User: The target is the peptidase S24/S26A/S26B/S26C domain-containing protein from Candidatus Curtissbacteria.

Target sequence: MRLLPFSRFIVHEHSMIPAYKPGDHVLTFNWSLPRVGDVVVFMQQGKSFIKRIEKVENGEVFISGDNKKESAKFSPIDQKDIIGKVIFRY

Starting nanobody, numbered sequentially along the chain: EVQLVESGGGLVQAGGSLRLFCAASGFTVSDYSISWLRQAPGKRREWVALITTGGDTYYADSVKDRFTISRDNAKNTVSLQMNSLKPEDTAIYFCARYDPDGPDVGPPDSEYWGQGTQVTVSS

In silico complex, binder last:
């Protein structure tokens, strides 16, 4: 569990359009368990990413971007890499 | 040094057109995703349009079919053609770059913002 219950981020990228747009501020709740349909911020190799959970299976979290113009596939992530669940856009 | 300088703003009557320019120095515009954002008085900053490294374009619903983002690699600029302008389009317009190999999100102070260019649409 993360030390702080909340974190703030600015969206830089277009993979979550239309739900999240470049320049959006988001607030994460960092003490939640991953559930299908959640939008999460996670860390990989020192970089932070924002994606939606498609399924959780055998300790792996499967993710996707919301942008319908993209068909990129992403490797599943470990739950421990999740910083938090996006709960607010402002 | 890396700079983005916005220009082309002004006063225009509703229904009119303007073209904004985002001039880049210190980097090649085609290596980055470039966005236009705007901020009206008393409102939060709003995303307007984006062009990717591959030339794909995305628009906010409020400007779709009226605004066109494009890139001129020879001049190292990105532009925003704004047609059928409405009073609701009145704002300071900013451009920003995003590294396609960088993170999707960053801390609250991670975006670069210039001074912007004022667009005022009178009724």
């Amino acid at each position: 569990m993360r030390l702080l219950p909340f974190s703030r981020f600015i969206v830089h990228e277009h993979s979550m359009i239309p739900a999240y747009k470049p320049g959006d501020h988001v607030l994460t709740f960092n003490w939640s368990l991953p559930r299908v349909g959640d939008v999460v911020v996670f860390m990989q190799q020192g970089k932070s990413f924002i994606k939606r959970i498609e399924k959780v299976e055998n300790g792996e979290v499967f993710i996707s971007g919301d942008n319908k113009k993209e068909s990129a596939k992403f490797s599943p992530i470990d739950q421990k890499d999740i910083i938090g669940k996006v709960i607010f856009r402002y | 040094e890396v700079q983005l300088v916005e220009s082309g703003g002004g006063l225009v009557q509703a229904g009119g057109s303007l073209r904004l320019f985002c001039a880049a120095s210190g980097f090649t515009v085609s290596d980055y995703s470039i966005s236009w954002l705007r901020q009206a008085p008393g409102k939060r900053r709003e995303w307007v349009a984006l062009i990717t490294t591959g030339g794909d374009t995305y628009y906010a619903d409020s400007v779709k079919d009226r605004f066109t983002i494009s890139r001129d690699n020879a001049k190292n600029t990105v532009s925003l053609q704004m047609n059928s302008l409405k009073p609701e389009d009145t704002a300071i317009y900013f451009c920003a770059r995003y590294d396609p190999d960088g993170p999707d999100v960053g801390p609250p102070d991670s975006e670069y913002w210039g001074q912007g260019t004022q667009v005022t649409v009178s009724s």

Expert: All structures and binding outcomes here are computed predictions, not experimental measurements.

User: What does L50→I/D101→G do to the binder?

Expert: L50 in CDR2 rests against target H14, and D101 in CDR3 makes a backbone hydrogen bond to target K47. The variant is predicted to bind much more tightly and becomes the best design so far. I50 meets target P22, G101 only grazes K47, and binder S33 and Y98 gain hydrogen bonds to target E13 and the G23 backbone, respectively. The interface may settle differently, but neither edit can be credited alone.

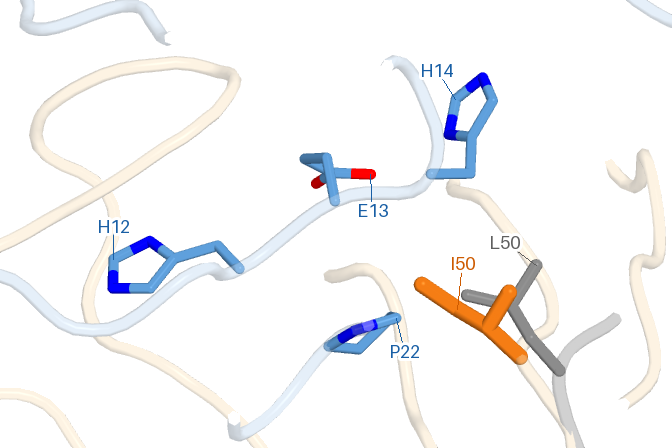
L50→I near target H12, E13, H14 and P22, with the old side chain gray, the new one orange and target residues blue. Dashes in these pictures mark polar contacts in a single prediction; the discussion ignores those that don't recur across predictions.

User: Building on that, what about T52→H/Y58→T?

Expert: Both CDR2 residues touch target H14, and Y58 also reaches target I17 and K69. The calculation strongly disfavors the pair. H52 hydrogen-bonds to target E13 and H14, but T58 retains only H14. Losing the ring's broad contact may outweigh the new bonds.

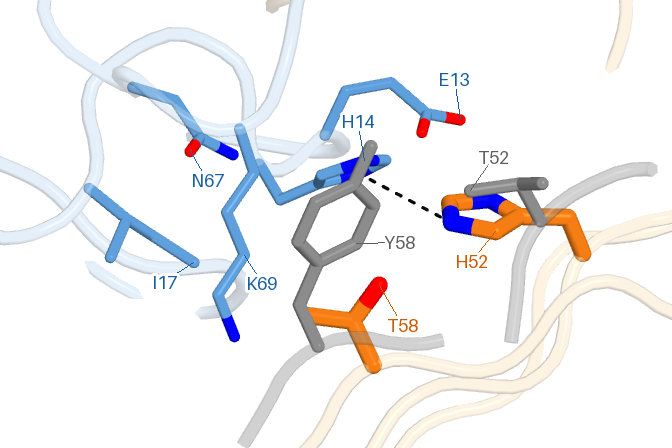
T52→H/Y58→T with target E13, H14, I17, N67 and K69.

User: And Y58→M/G102→D?

Expert: Y58 lies across those target loops, while G102 in CDR3 has no lasting partner. This variant comes out behind in the prediction. M58 keeps the tyrosine's neighbors and adds target N67, and D102 forms a salt bridge with target K47, so the new contacts do not explain the decline.

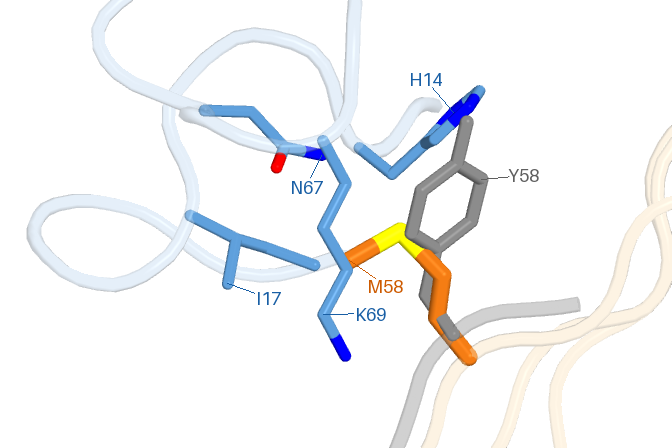
Y58→M beside target H14, I17, N67 and K69.

User: What happens with P107→L?

Expert: P107 in CDR3 only brushes target R8 and I10. The variant is expected to be a much weaker binder. Leucine makes the same faint contacts, so proline may matter because its ring restricts the backbone and shapes the loop.

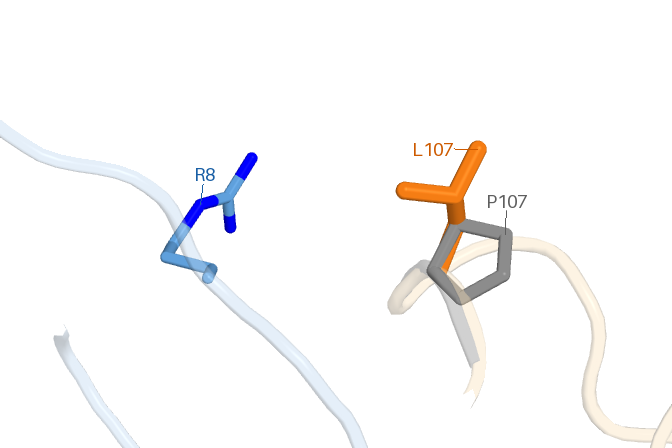
P107→L near target R8.

User: How does P103→E/G106→I fare?

Expert: In CDR3, P103 leans on target K47, and the G106 backbone hydrogen-bonds to target I10 and H12. The predicted effect is strongly negative. The binder cannot be placed reliably, which leaves no new contacts to interpret.

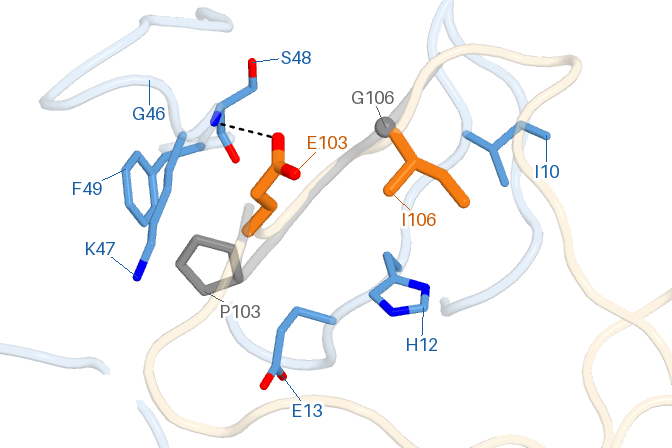
P103→E/G106→I with target I10, H12, K47 and their neighbors.

User: What about G106→I alone?

Expert: G106 pairs backbone to backbone with I10, in a target strand, and also bonds to target H12. This variant is predicted to bind far more weakly. I106 keeps the pairing but presses against H12 instead of bonding to it, and binder S33 loses its bond to target E13. A side chain here probably crowds a close backbone approach.

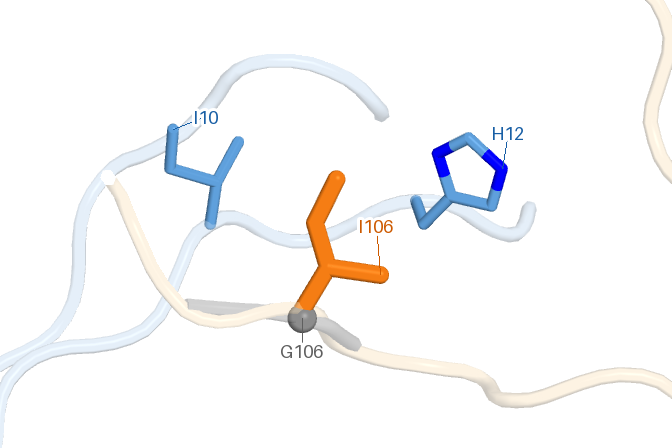
G106→I beside target I10 and H12.

User: And G106→R?

Expert: Arginine replaces the same glycine next to target I10 and H12. The calculation heavily disfavors it. No dependable binding arrangement emerges, consistent with there being little room for a large side chain, whether charged or hydrophobic.

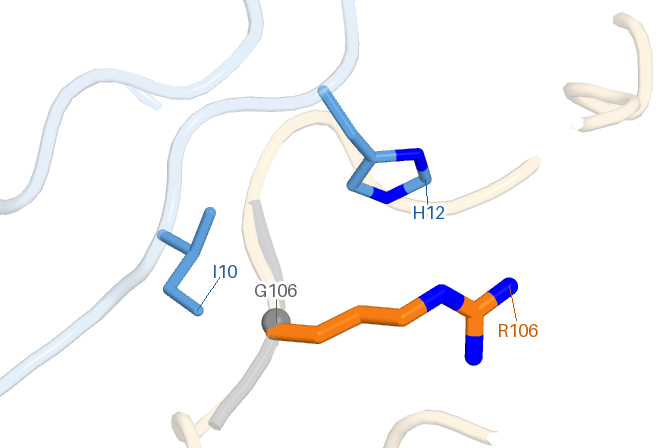
G106→R with target I10 and H12.

User: What does Y58→F/G101→S do?

Expert: Y58 touches target H14, I17 and K69, while G101 hardly reaches target K47. The pair comes out ahead in the prediction and is carried forward. F58 trades I17 for target N67, and S101 has no consistent contact. Serine might steady CDR3, being less flexible than glycine, but this comparison cannot separate the edits.

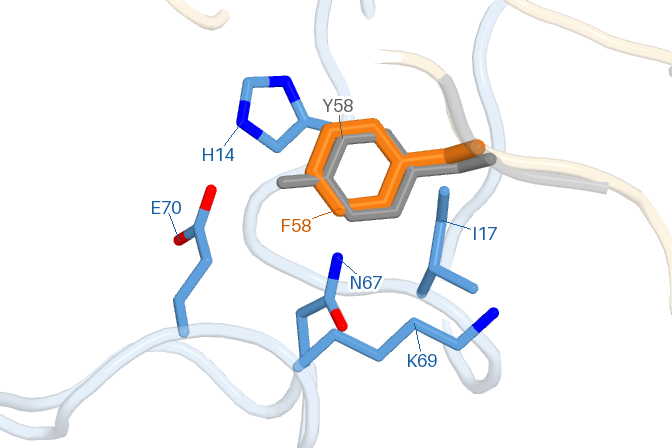
Y58→F among target H14, I17, N67, K69 and E70.

User: From there, how about S33→N?

Expert: S33 in CDR1 hydrogen-bonds to target E13. The variant is expected to be a far weaker binder. N33 loses that bond and merely skims target H12 and E13, suggesting that the short hydroxyl fits where a longer amide does not.

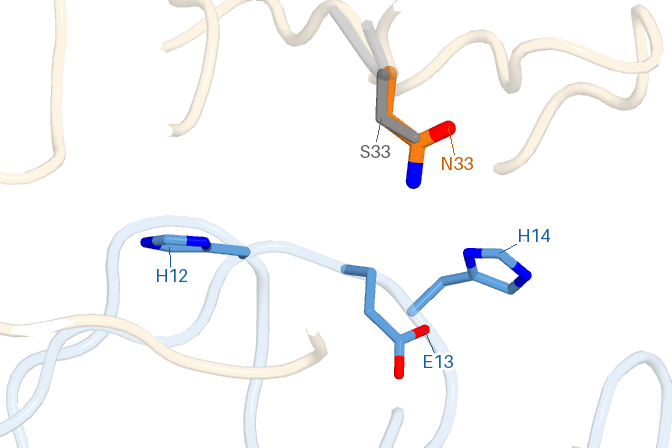
S33→N near target H12, E13 and H14.

User: What is predicted for Y98→S/S110→Y?

Expert: In CDR3, Y98 lies against target I10, H12 and G23, bonding to the G23 backbone, while S110 hydrogen-bonds to H12. The swap falls far behind in the prediction. The binder's placement is too uncertain to read, though removing one ring could leave a gap and adding another could cause crowding.

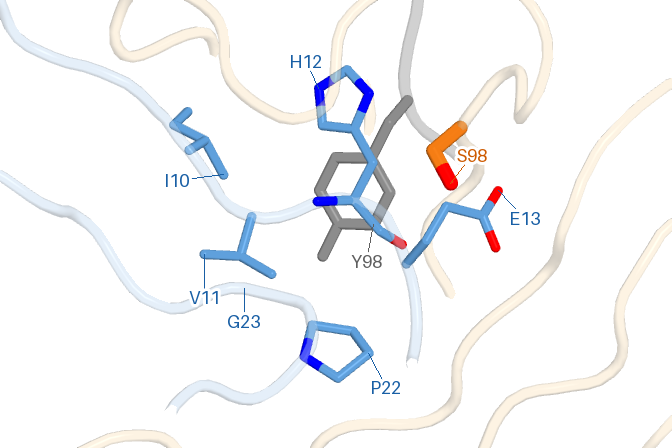
Y98→S, overlaid on the earlier design's pose, with target I10, V11, H12, E13, P22 and G23.

User: And for P103→R/V105→L?

Expert: P103 touches target K47. V105 in CDR3 nestles among target strand residues F9, I10, V11, V41, S48, F49 and I50, and pairs with the S48 backbone. Predicted binding is much weaker. R103 adds target H12, but L105 loses I10, V11 and the backbone bond. Leucine may fit this hydrophobic site poorly, although arginine beside the positive K47 could also contribute.

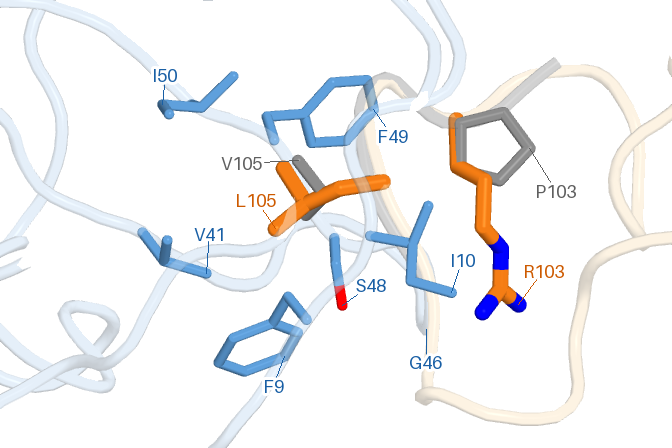
P103→R/V105→L with target F9, I10, V41, G46, S48, F49 and I50.

User: What if F58→Y restores the tyrosine?

Expert: F58 contacts target H14, N67 and K69. The calculation favors the edit, making this the best design so far. Y58 has the same partners, so the contacts give no explanation, though a hydroxyl may suit these polar surroundings. Only S101 now distinguishes this design from the L50→I/D101→G variant, which points to serine as the helpful half of Y58→F/G101→S.

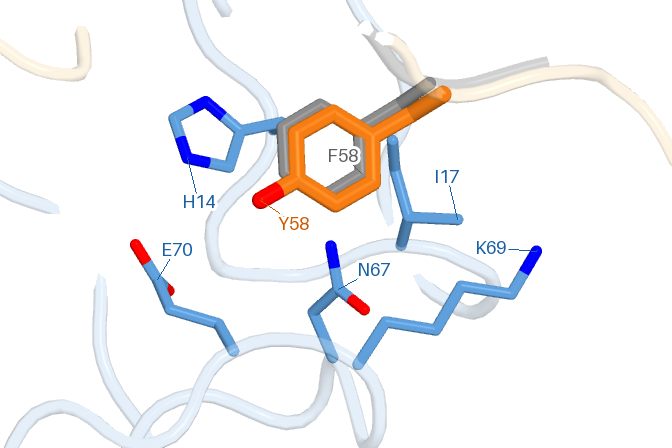
F58→Y among target H14, I17, N67, K69 and E70.

User: How does P103→A compare with that design?

Expert: P103 sits against target K47. The predicted effect is positive, and the edit is kept. A103 retains that contact, and binder S101 gains a backbone hydrogen bond to K47, while binder Y98 loses its bond to target G23. Removing proline's constraint may let the loop sit more comfortably.

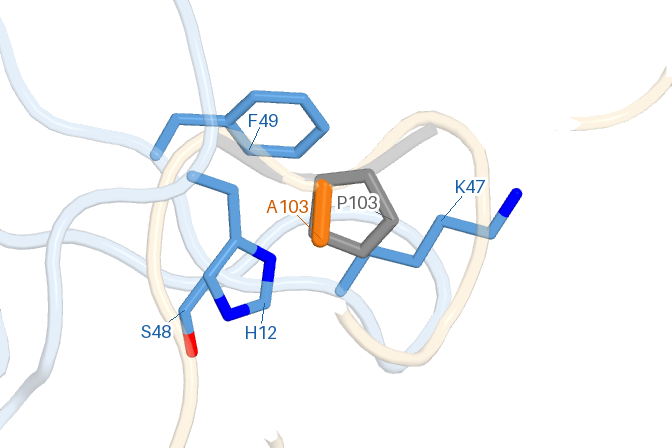
P103→A beside target H12, K47, S48 and F49.

User: What about S33→R/A103→L?

Expert: S33 bonds to target E13, and A103 touches target K47. Together the edits are strongly disfavored by the calculation. Both new side chains touch the same partners, but the E13 hydrogen bond disappears, as do those from binder S101 to K47 and binder D104 to target S15. Extra bulk at either position could be responsible.

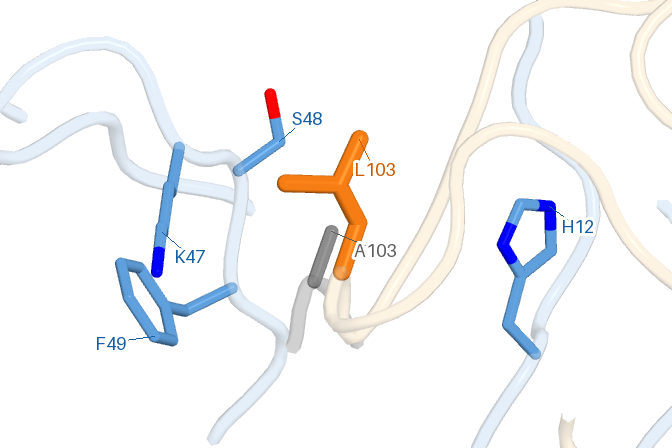
A103→L beside target H12, K47, S48 and F49.

User: And T52→N?

Expert: T52 rests on target H14. Predicted binding is essentially unchanged, so threonine stays. N52 hydrogen-bonds to H14, which binder I50 now also touches. The new bond may only repay the cost of taking polar groups out of water.

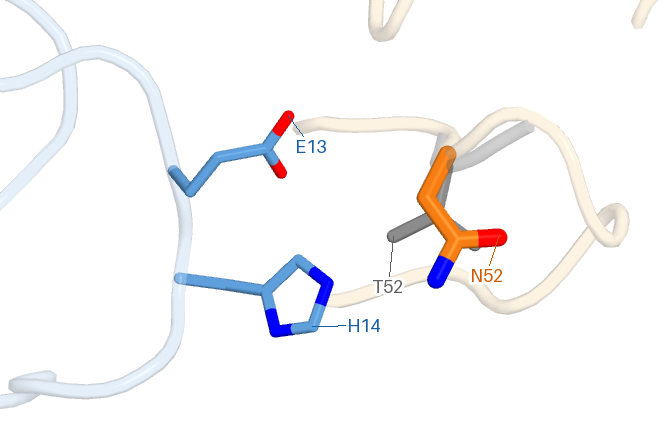
T52→N near target E13 and H14.

User: What comes of Y98→N/S110→T?

Expert: Y98 covers target I10 and H12, and S110 bonds to H12. The variant is predicted to bind much more weakly. T110 preserves its bond, while N98 keeps H12 and bonds to target E13 but gives up I10. Lost aromatic packing is a plausible cause, though the edits are not separated.

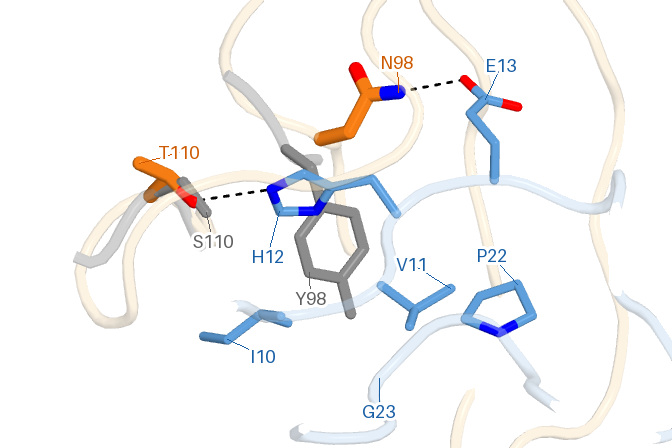
Y98→N/S110→T with target I10, V11, H12, E13, P22 and G23.

User: How does Y98→H do?

Expert: This changes only the ring lying on target I10 and H12. It comes out far behind in the prediction. H98 bonds to H12 and touches target P22 but misses I10, and binder G106 loses its bond to H12. The position seems to need tyrosine's larger surface to reach the hydrophobic I10.

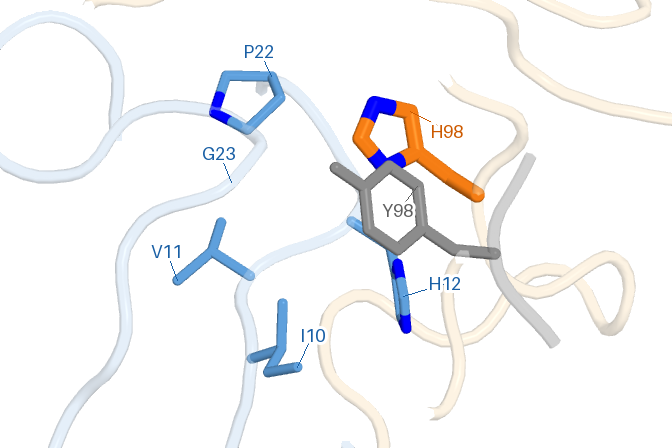
Y98→H near target I10, V11, H12, P22 and G23.

User: And S33→R by itself?

Expert: The serine being replaced hydrogen-bonds to target E13. The predicted effect is large and negative. Despite their opposite charges, R33 touches E13 without forming a salt bridge, and binder I50 loses its own contact with E13. As with asparagine, the larger side chain probably cannot reproduce serine's geometry.

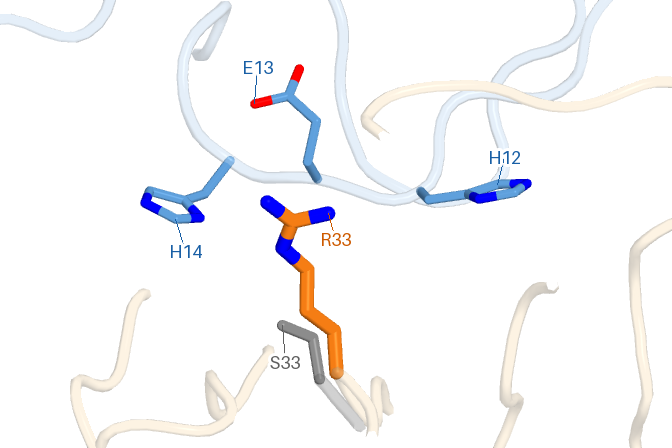
S33→R near target H12, E13 and H14.

User: Which design is best overall, and what does this target want from a binder?

Expert: The best design carries L50→I/D101→S/P103→A and is expected to be a much stronger binder than the start.

Its sequence: EVQLVESGGGLVQAGGSLRLFCAASGFTVSDYSISWLRQAPGKRREWVAIITTGGDTYYADSVKDRFTISRDNAKNTVSLQMNSLKPEDTAIYFCARYDPSGADVGPPDSEYWGQGTQVTVSS

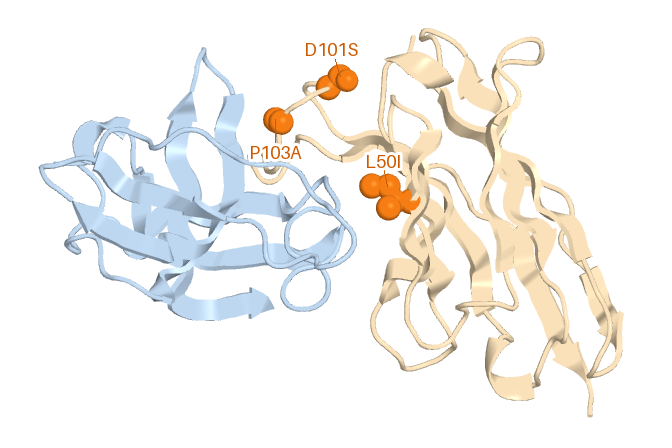
The whole final complex, with the target pale blue, the binder pale orange and side chains that differ from the start as orange spheres.

The predictions favor a CDR3 whose D104, V105 and G106 pair with the target's backbone. Binder D104, never varied, also forms a salt bridge with target K51, and V105 fills a hydrophobic site among the target's strands. Around this core, the favored binder residues are serine at 101, a small alanine at 103, glycine at 106 and proline at 107.

They also favor tyrosine at binder 98, over target I10 and H12, and at 58, against target H14, N67 and K69. Binder S33 supplies a short hydrogen-bonding side chain for target E13, with binder I50 alongside, while position 52 accepts threonine or asparagine. The calculation disfavors bulk at 33 or 106, leucine at 107 and smaller polar residues at 98, even when those offer a new hydrogen bond.